Student: What is the target, and where does the binder sit on it?

Tutor: The target is a PD(D/E)XK endonuclease domain-containing protein from Halobacteriaceae, possibly just one domain of it. The binder, a nanobody, is modelled against a helical stretch and the loops nearby. Every structure and outcome here is a prediction, with no laboratory measurement behind it.

Student: Here is the target sequence: MPSRKANRYGTLAERKACNRYRLRREGVHTSWRDAVADDGTPVEIKATDASRDYPRFKVFEEYHDRLAAAGGKYVFVLYRRRGRGLTVLRMQMLPATQIPVSTWYTNGGHRDSREAKIRPRDVF

And here is the starting nanobody: QLQLVESGGGLVQAGGSLRLSCTASGSANLMGWFRQGPGKEREFVAVINVKKGTTYYVDSVKGRFTISRDNAKNTLYLQMNSLKSEDTAVYYCAAIDYGREGYIYWGKGTRVTVSS

In silico complex, binder last:
């Protein structure tokens, strides 16, 4: 599920990704993808702060399956905070079928939605 | 490597039904159906997660199409009911593997023509 309520840095990272890859942001009524490319490809944008002890990108299996089935892609953004803004350290687009997920795990009882955490080192 | 063979396409009147079959030589993370209409790009129709059995459909076919799988025969089905002229397309079986070398395997396709 895309995190549309991310803080300032998440929003800035998404904007940087859209500029880099010529993505159009979807409206607030699209719950399963963040953006779309010129050719209609759905794109999910994931960002993480390099200054965390264990920076990770989080993906959810159900959302991932939908994105992969739609021929979709991820953009991964590794950034560092810089005052009220950010510096993009790394950014890469990958097909959803090729993201480096080794294990899906259950995140507790209310939903049958597994998740995975991806190390920036495995993307970049 | 993974081989996919579709069958069951044909000519049908609007409002009619068809059942497509796809025999696979192996398994994958997802299996599904895509279609390509005249002058259009290939689009997603339906997919099933092989392990969980959960299904996803494009909105335009919800309630009319049902994807299912026979694990023993390694065969994927698409039951298409209440067919409309806009369903006219070549339908492709697909198998989707995840991983560093993640890949989508495609069948040759089977043609479905819906006449009014």
């Amino acid at each position: 599920m895309p995190s549309r309520k991310a803080n300032r840095y998440g929003t800035l990272a998404e904007r940087k990704a859209c500029n880099r890859y010529r993505l159009r942001r979807e409206g607030v009524h699209t719950s399963w993808r963040d953006a779309v490319a010129d050719d209609g490809t759905p794109v999910e944008i994931k960002a993480t702060d390099a200054s965390r002890d264990y920076p990770r990108f989080k993906v959810f299996e159900e959302y991932h399956d939908r994105l992969a089935a739609a021929g979709g892609k991820y953009v991964f953004v590794l950034y560092r905070r810089r005052g009220r803004g950010l510096t993009v350290l790394r950014m890469q687009m990958l097909p959803a079928t090729q993201i480096p997920v080794s294990t899906w795990y259950t995140n507790g009882g209310h939903r049958d939605s597994r998740e995975a955490k991806i190390r920036p080192r495995d993307v970049f | 490597q993974l081989q996919l063979v579709e069958s069951g396409g044909g000519l049908v009147q609007a409002g009619g039904s068809l059942r497509l079959s796809c025999t696979a030589s192996g398994s994958a993370n997802l299996m599904g159906w895509f279609r390509q209409g005249p002058g259009k790009e290939r689009e997603f129709v339906a997919v099933i997660n092989v392990k969980k059995g959960t299904t996803y459909y494009v909105d335009s076919v919800k309630g009319r199409f049902t994807i299912s799988r026979d694990n023993a025969k390694n065969t994927l089905y698409l039951q298409m009911n209440s067919l409309k002229s806009e369903d006219t397309a070549v339908y492709y079986c697909a198998a989707i593997d995840y991983g560093r070398e993640g890949y989508i395997y495609w069948g040759k396709g089977t043609r479905v023509t819906v006449s009014s």

How do they meet?

Tutor: Numbering runs sequentially along each chain, without an antibody scheme. On the target helix, D65 meets the binder's L30, N49, Y56 and Y98, while A69 lies against binder F44 and V47. The nanobody's third binding loop, CDR3, runs alongside target T97 and Q98, and its CDR2 reaches target D112.

Student: The first round is G102P, in the binder's CDR3. How does it fare?

Tutor: It comes out behind in the prediction, so the starting design remains the parent, meaning the best design so far. Binder G102 makes a backbone hydrogen bond to target Q98, whereas the proline variant cannot be placed reliably. Proline restricts the backbone and has no amide hydrogen, either of which might disturb this loop.

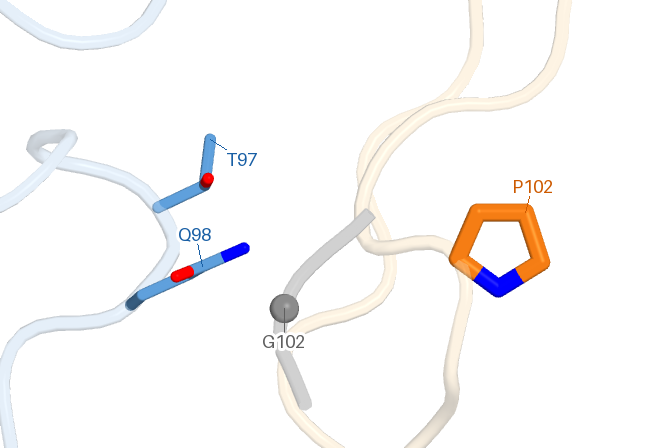
G102P near target T97 and Q98, with the variant laid onto the parent's pose, the old residue in gray, the new in orange and the target's in blue. Each close-up shows one of several predicted models, with close polar atoms joined by dashes; the text counts only contacts that most of the models share.

Student: What about K52R, in CDR2?

Tutor: Predicted affinity is higher, and this becomes the parent. Binder K52 hydrogen-bonds to the backbone of target D112. Arginine instead forms a salt bridge with target E61 and rests against both E61 and R114. Its broad, charged tip probably gains enough there to offset the nearby positive charge of R114.

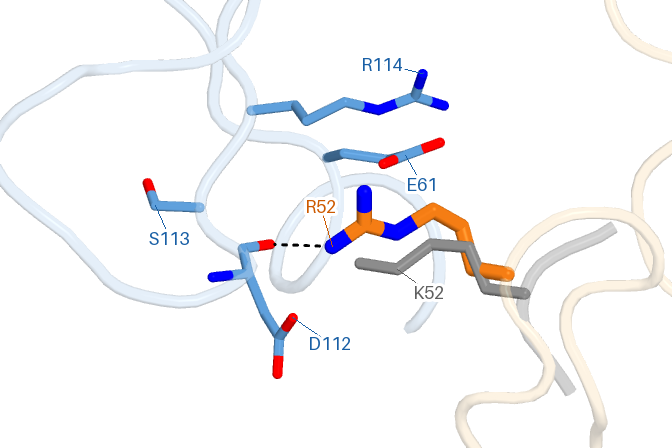
K52R with target E61, D112, S113 and R114.

Student: What does Y98S do in CDR3?

Tutor: Computed binding goes down sharply, and the parent stays. Binder Y98 lies against target H64, A68 and T97 and hydrogen-bonds to D65, linking the helix to the neighboring loop. The serine variant has no dependable pose, plausibly because such a short side chain cannot span that space.

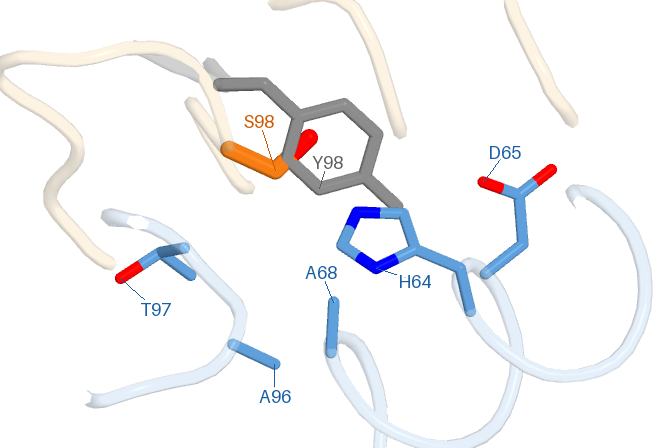
Y98S with target H64, D65, A68, A96 and T97.

Student: And R52G, back in CDR2?

Tutor: That replacement is predicted to be deleterious, so R52 is kept. Glycine gives up the salt bridge to target E61 and the contact with R114. Hydrogen bonds appear from binder N49 to target E61 and from binder Y56 to target D65, but they apparently do not cover the loss.

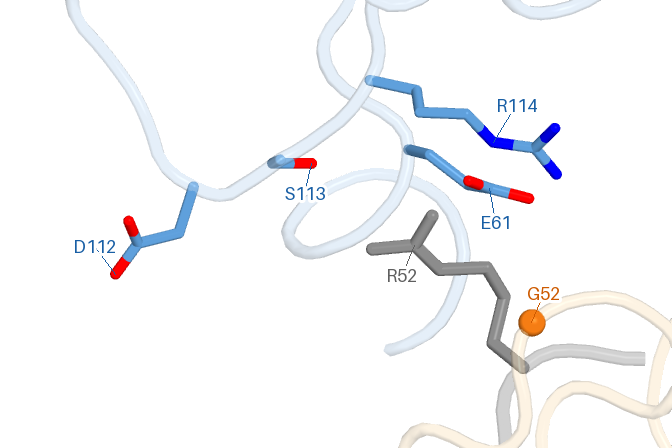
R52G with target E61, D112, S113 and R114.

Student: How does G102N compare with the parent?

Tutor: It comes out far behind in the prediction. The parent's glycine bonds through its backbone to target Q98, while with asparagine the binder's placement is uncertain. Taken with the proline result, this suggests that the loop needs glycine's small size or backbone freedom.

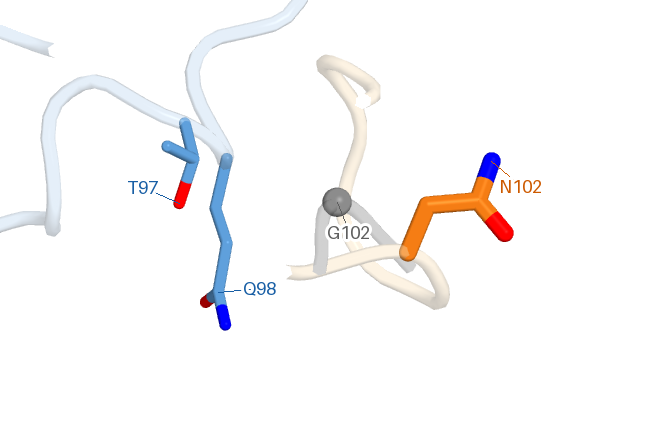
G102N with target T97 and Q98.

Student: What happens with Y98H?

Tutor: Predicted affinity is much lower, and tyrosine stays. No trustworthy pose emerges to show what histidine does. Although aromatic, it is smaller and more polar, and may be unable to cover target H64, A68 and T97 while also reaching D65.

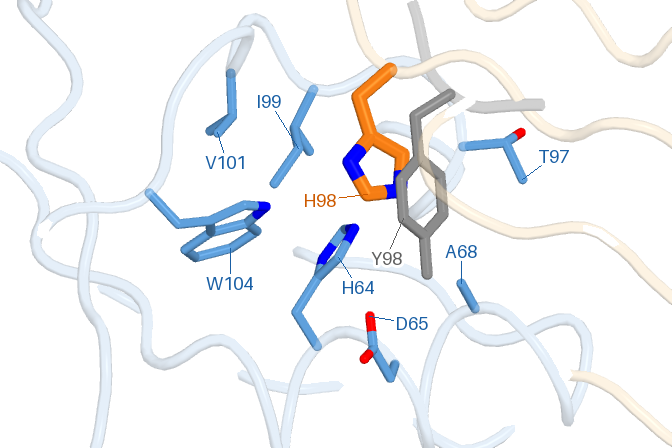
Y98H with target H64, D65, A68, T97, I99, V101 and W104.

Student: What about the neighboring binder position, with D97P?

Tutor: It is predicted to be neutral and is not carried forward. Aspartate and proline both only graze target T97. The backbone hydrogen bond from binder G102 to target Q98 disappears, with no evident net cost.

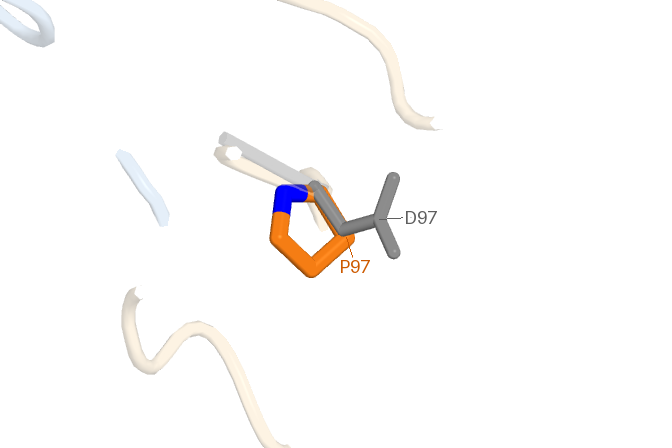
D97P, with no target residue near enough to be drawn.

Student: This round pairs Y56E, just past CDR2, with G99N in CDR3. What is the result?

Tutor: Computed binding goes down a long way, and neither is kept. In the parent, Y56 leans on target R66, and G99 makes a backbone-to-backbone hydrogen bond with target T97. The variant cannot be positioned with confidence. Losing the aromatic surface or the glycine's flexibility could be responsible, but this round cannot separate the two.

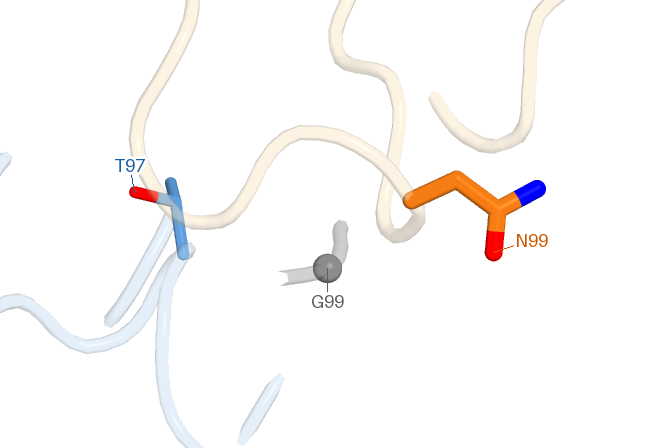
G99N near target T97, with the variant laid onto the parent's pose.

Student: How does D97V fare?

Tutor: It comes out far ahead in the prediction, so the parent now carries R52 and V97. Valine, like aspartate, only brushes target T97, so its own contacts do not explain the gain. Nearby, binder I96 now settles against target A69, and binder G102 adds a backbone hydrogen bond to target T97. Valine's branched side chain may favor a better-fitting CDR3 shape. Removing the charge seems insufficient alone, since proline does that too.

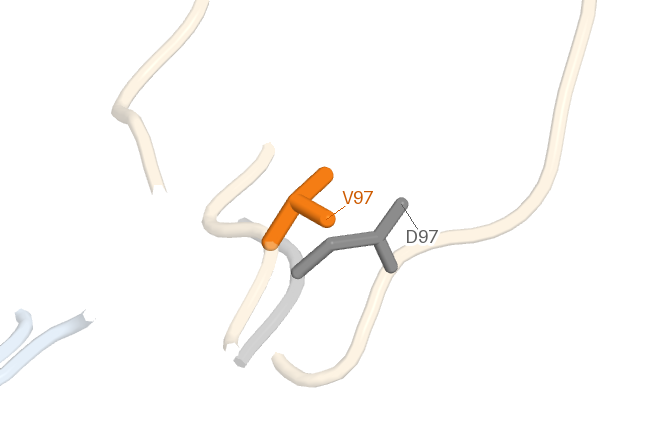
D97V, with no target residue within drawing range.

Student: What does Y98H do on this parent?

Tutor: Predicted affinity is lower, so it is set aside. Here histidine hydrogen-bonds to target H64 and stays against T97, but it lacks tyrosine's contact with A68 and its bond to D65. The new hydrogen bond appears to be a poor trade.

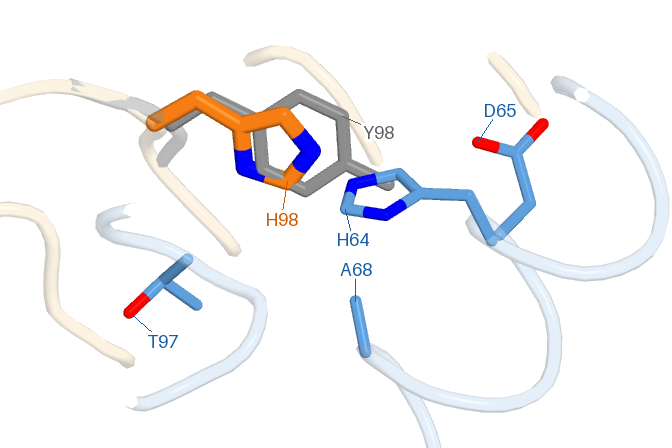
Y98H with target H64, D65, A68 and T97.

Student: And Y98L?

Tutor: The replacement is predicted to be strongly deleterious. Leucine keeps the contact with target T97 but loses H64, D65 and A68, and binder G102 loses its bond to target T97. Hydrophobic bulk alone seems no substitute for a long, flat side chain with a polar tip, and the parent stands.

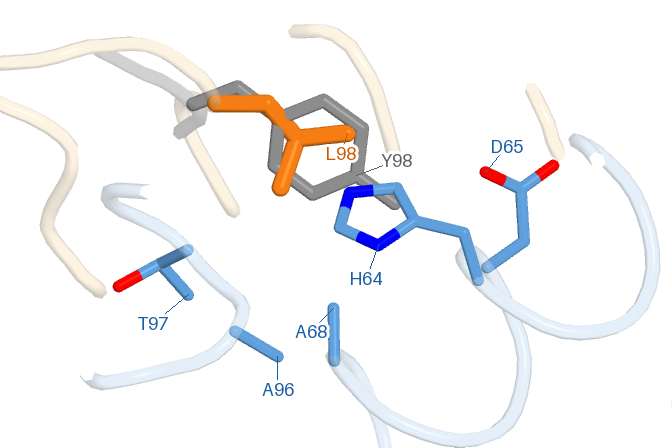
Y98L with target H64, D65, A68, A96 and T97.

Student: What is the outcome of G99Y?

Tutor: Computed binding goes down, and glycine is retained. Tyrosine preserves the backbone bond to target T97 and adds contacts with target I99 and P100, but the bond from binder G102 to target T97 is lost. The ring may nudge the loop out of its preferred shape, costing more than the extra surface returns.

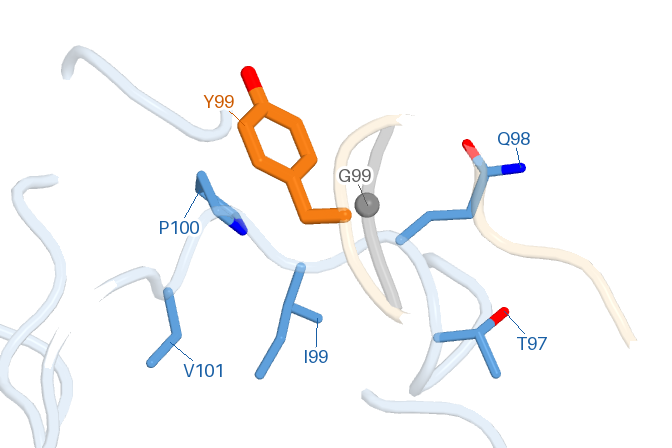
G99Y with target T97, Q98, I99, P100 and V101.

Student: What about Y103K and I104T together, toward the end of CDR3?

Tutor: The pair is predicted to be beneficial, and both join the parent. Binder position 103 only skims target T97, whether as tyrosine or lysine. Binder I104 has glancing contacts with target A68, A69, G71 and T97, while threonine makes none that persists. These contacts do not explain the gain, and neither replacement can be credited alone.

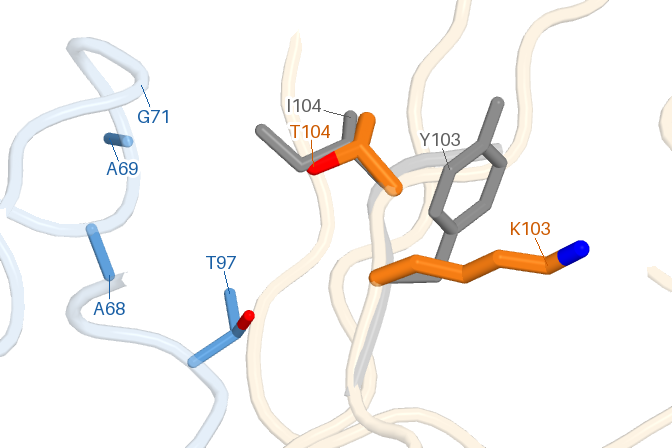
Y103K and I104T with target A68, A69, G71 and T97.

Student: How does L30A, in CDR1, turn out?

Tutor: Predicted affinity is far lower, so leucine remains. Binder L30 presses against target D65, which alanine scarcely reaches. Other contacts rearrange: binder F44 moves from target A69 to R66, binder F34 meets target A70, and binder N49 lies against D65. Leucine probably fills a space that helps seat the nanobody on the helix.

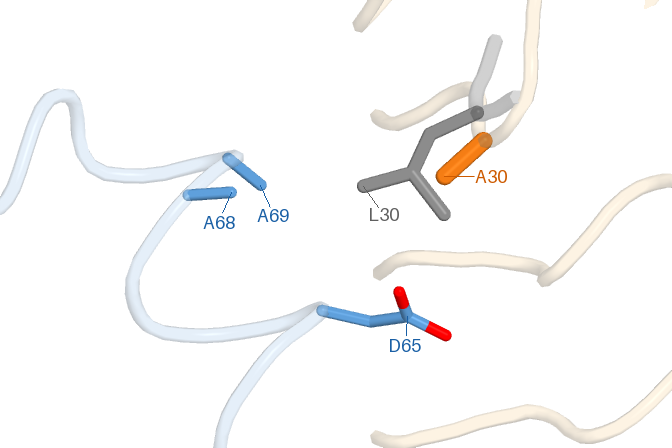
L30A with target D65, A68 and A69.

Student: What does Y98D give?

Tutor: It falls far behind the parent in the prediction and is dropped. Aspartate holds none of tyrosine's contacts, and the binder shifts. Its F44 and V47 leave target A69, and its N49 loses the bond to D65. Binder L30 now meets target A68 and A69, and binder F34 meets target W32. Besides lacking the ring, aspartate may be repelled by target D65.

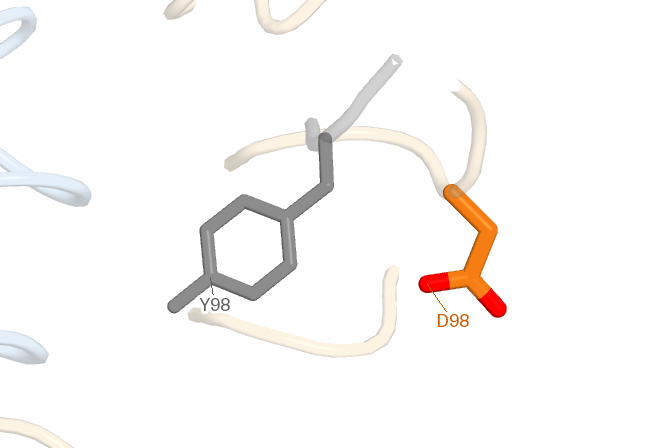
Y98D, with the parent laid onto the new pose and no target residue close enough to be drawn.

Student: And L30T?

Tutor: Computed binding goes down steeply, leaving the parent unchanged. Threonine swaps leucine's packing against target D65 for a hydrogen bond to it, and binder N49 gains one to target E61. As with alanine, the likely problem is lost nonpolar bulk. New hydrogen bonds can add little when they merely replace bonds to water.

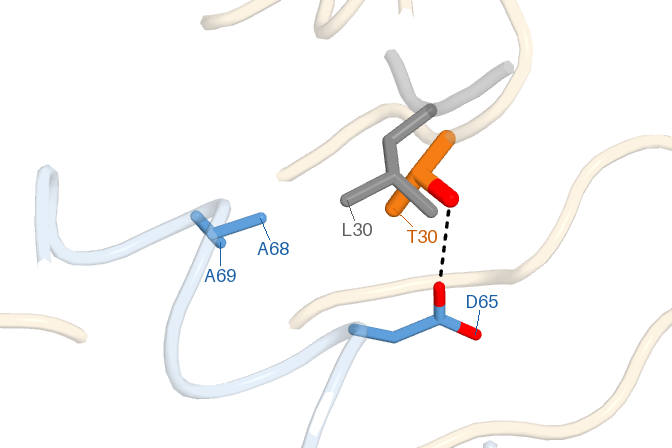
L30T with target D65, A68 and A69.

Student: How does Y98S fare on the current parent?

Tutor: It is predicted to be deleterious and is not adopted. Serine keeps only a faint touch on target T97, giving up tyrosine's contacts with H64, D65 and A68. Binder N49 picks up a hydrogen bond to target E61, which apparently cannot make up for the missing ring.

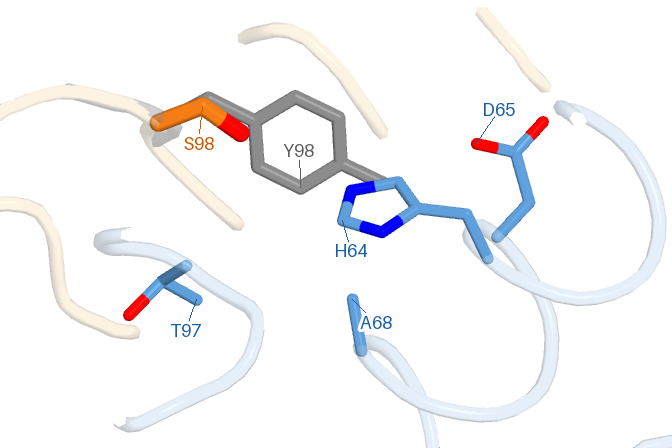
Y98S with target H64, D65, A68 and T97.

Student: Which design is best overall?

Tutor: The one carrying K52R, D97V, Y103K and I104T. Its predicted affinity is far higher than the starting design's, and its interface is modelled with confidence. Its sequence is: QLQLVESGGGLVQAGGSLRLSCTASGSANLMGWFRQGPGKEREFVAVINVKRGTTYYVDSVKGRFTISRDNAKNTLYLQMNSLKSEDTAVYYCAAIVYGREGKTYWGKGTRVTVSS

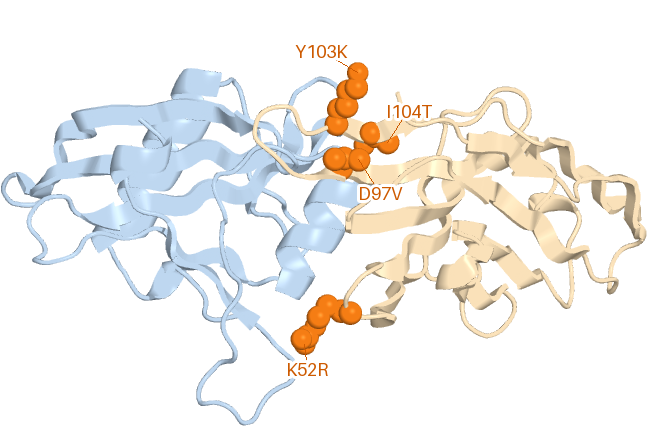
The whole final complex, with the target in pale blue, the binder in pale orange and the side chains that differ from the start as orange spheres.

Student: So what does this target want from a binder?

Tutor: The predictions favor close packing on the helix around target D65, A68 and A69. Tyrosine at binder position 98 supplies both a ring and a hydrogen bond, and leucine at 30 supplies nonpolar bulk. In the model, binder F44, V47 and I96 cover target A69, N49 bonds to target D65, and Y56 rests on target R66, though none of these is varied alone. At binder position 52, arginine is favored, pairing with target E61.

Along target T97 and Q98, the predictions favor backbone hydrogen bonds from glycines at binder positions 99 and 102. They also favor the binder's V97 and its K103 and T104 pair, despite little direct contact. They disfavor shrinking binder residues 30, 52 or 98, putting an acid at 98, and replacing either glycine, even where the change brings a new contact.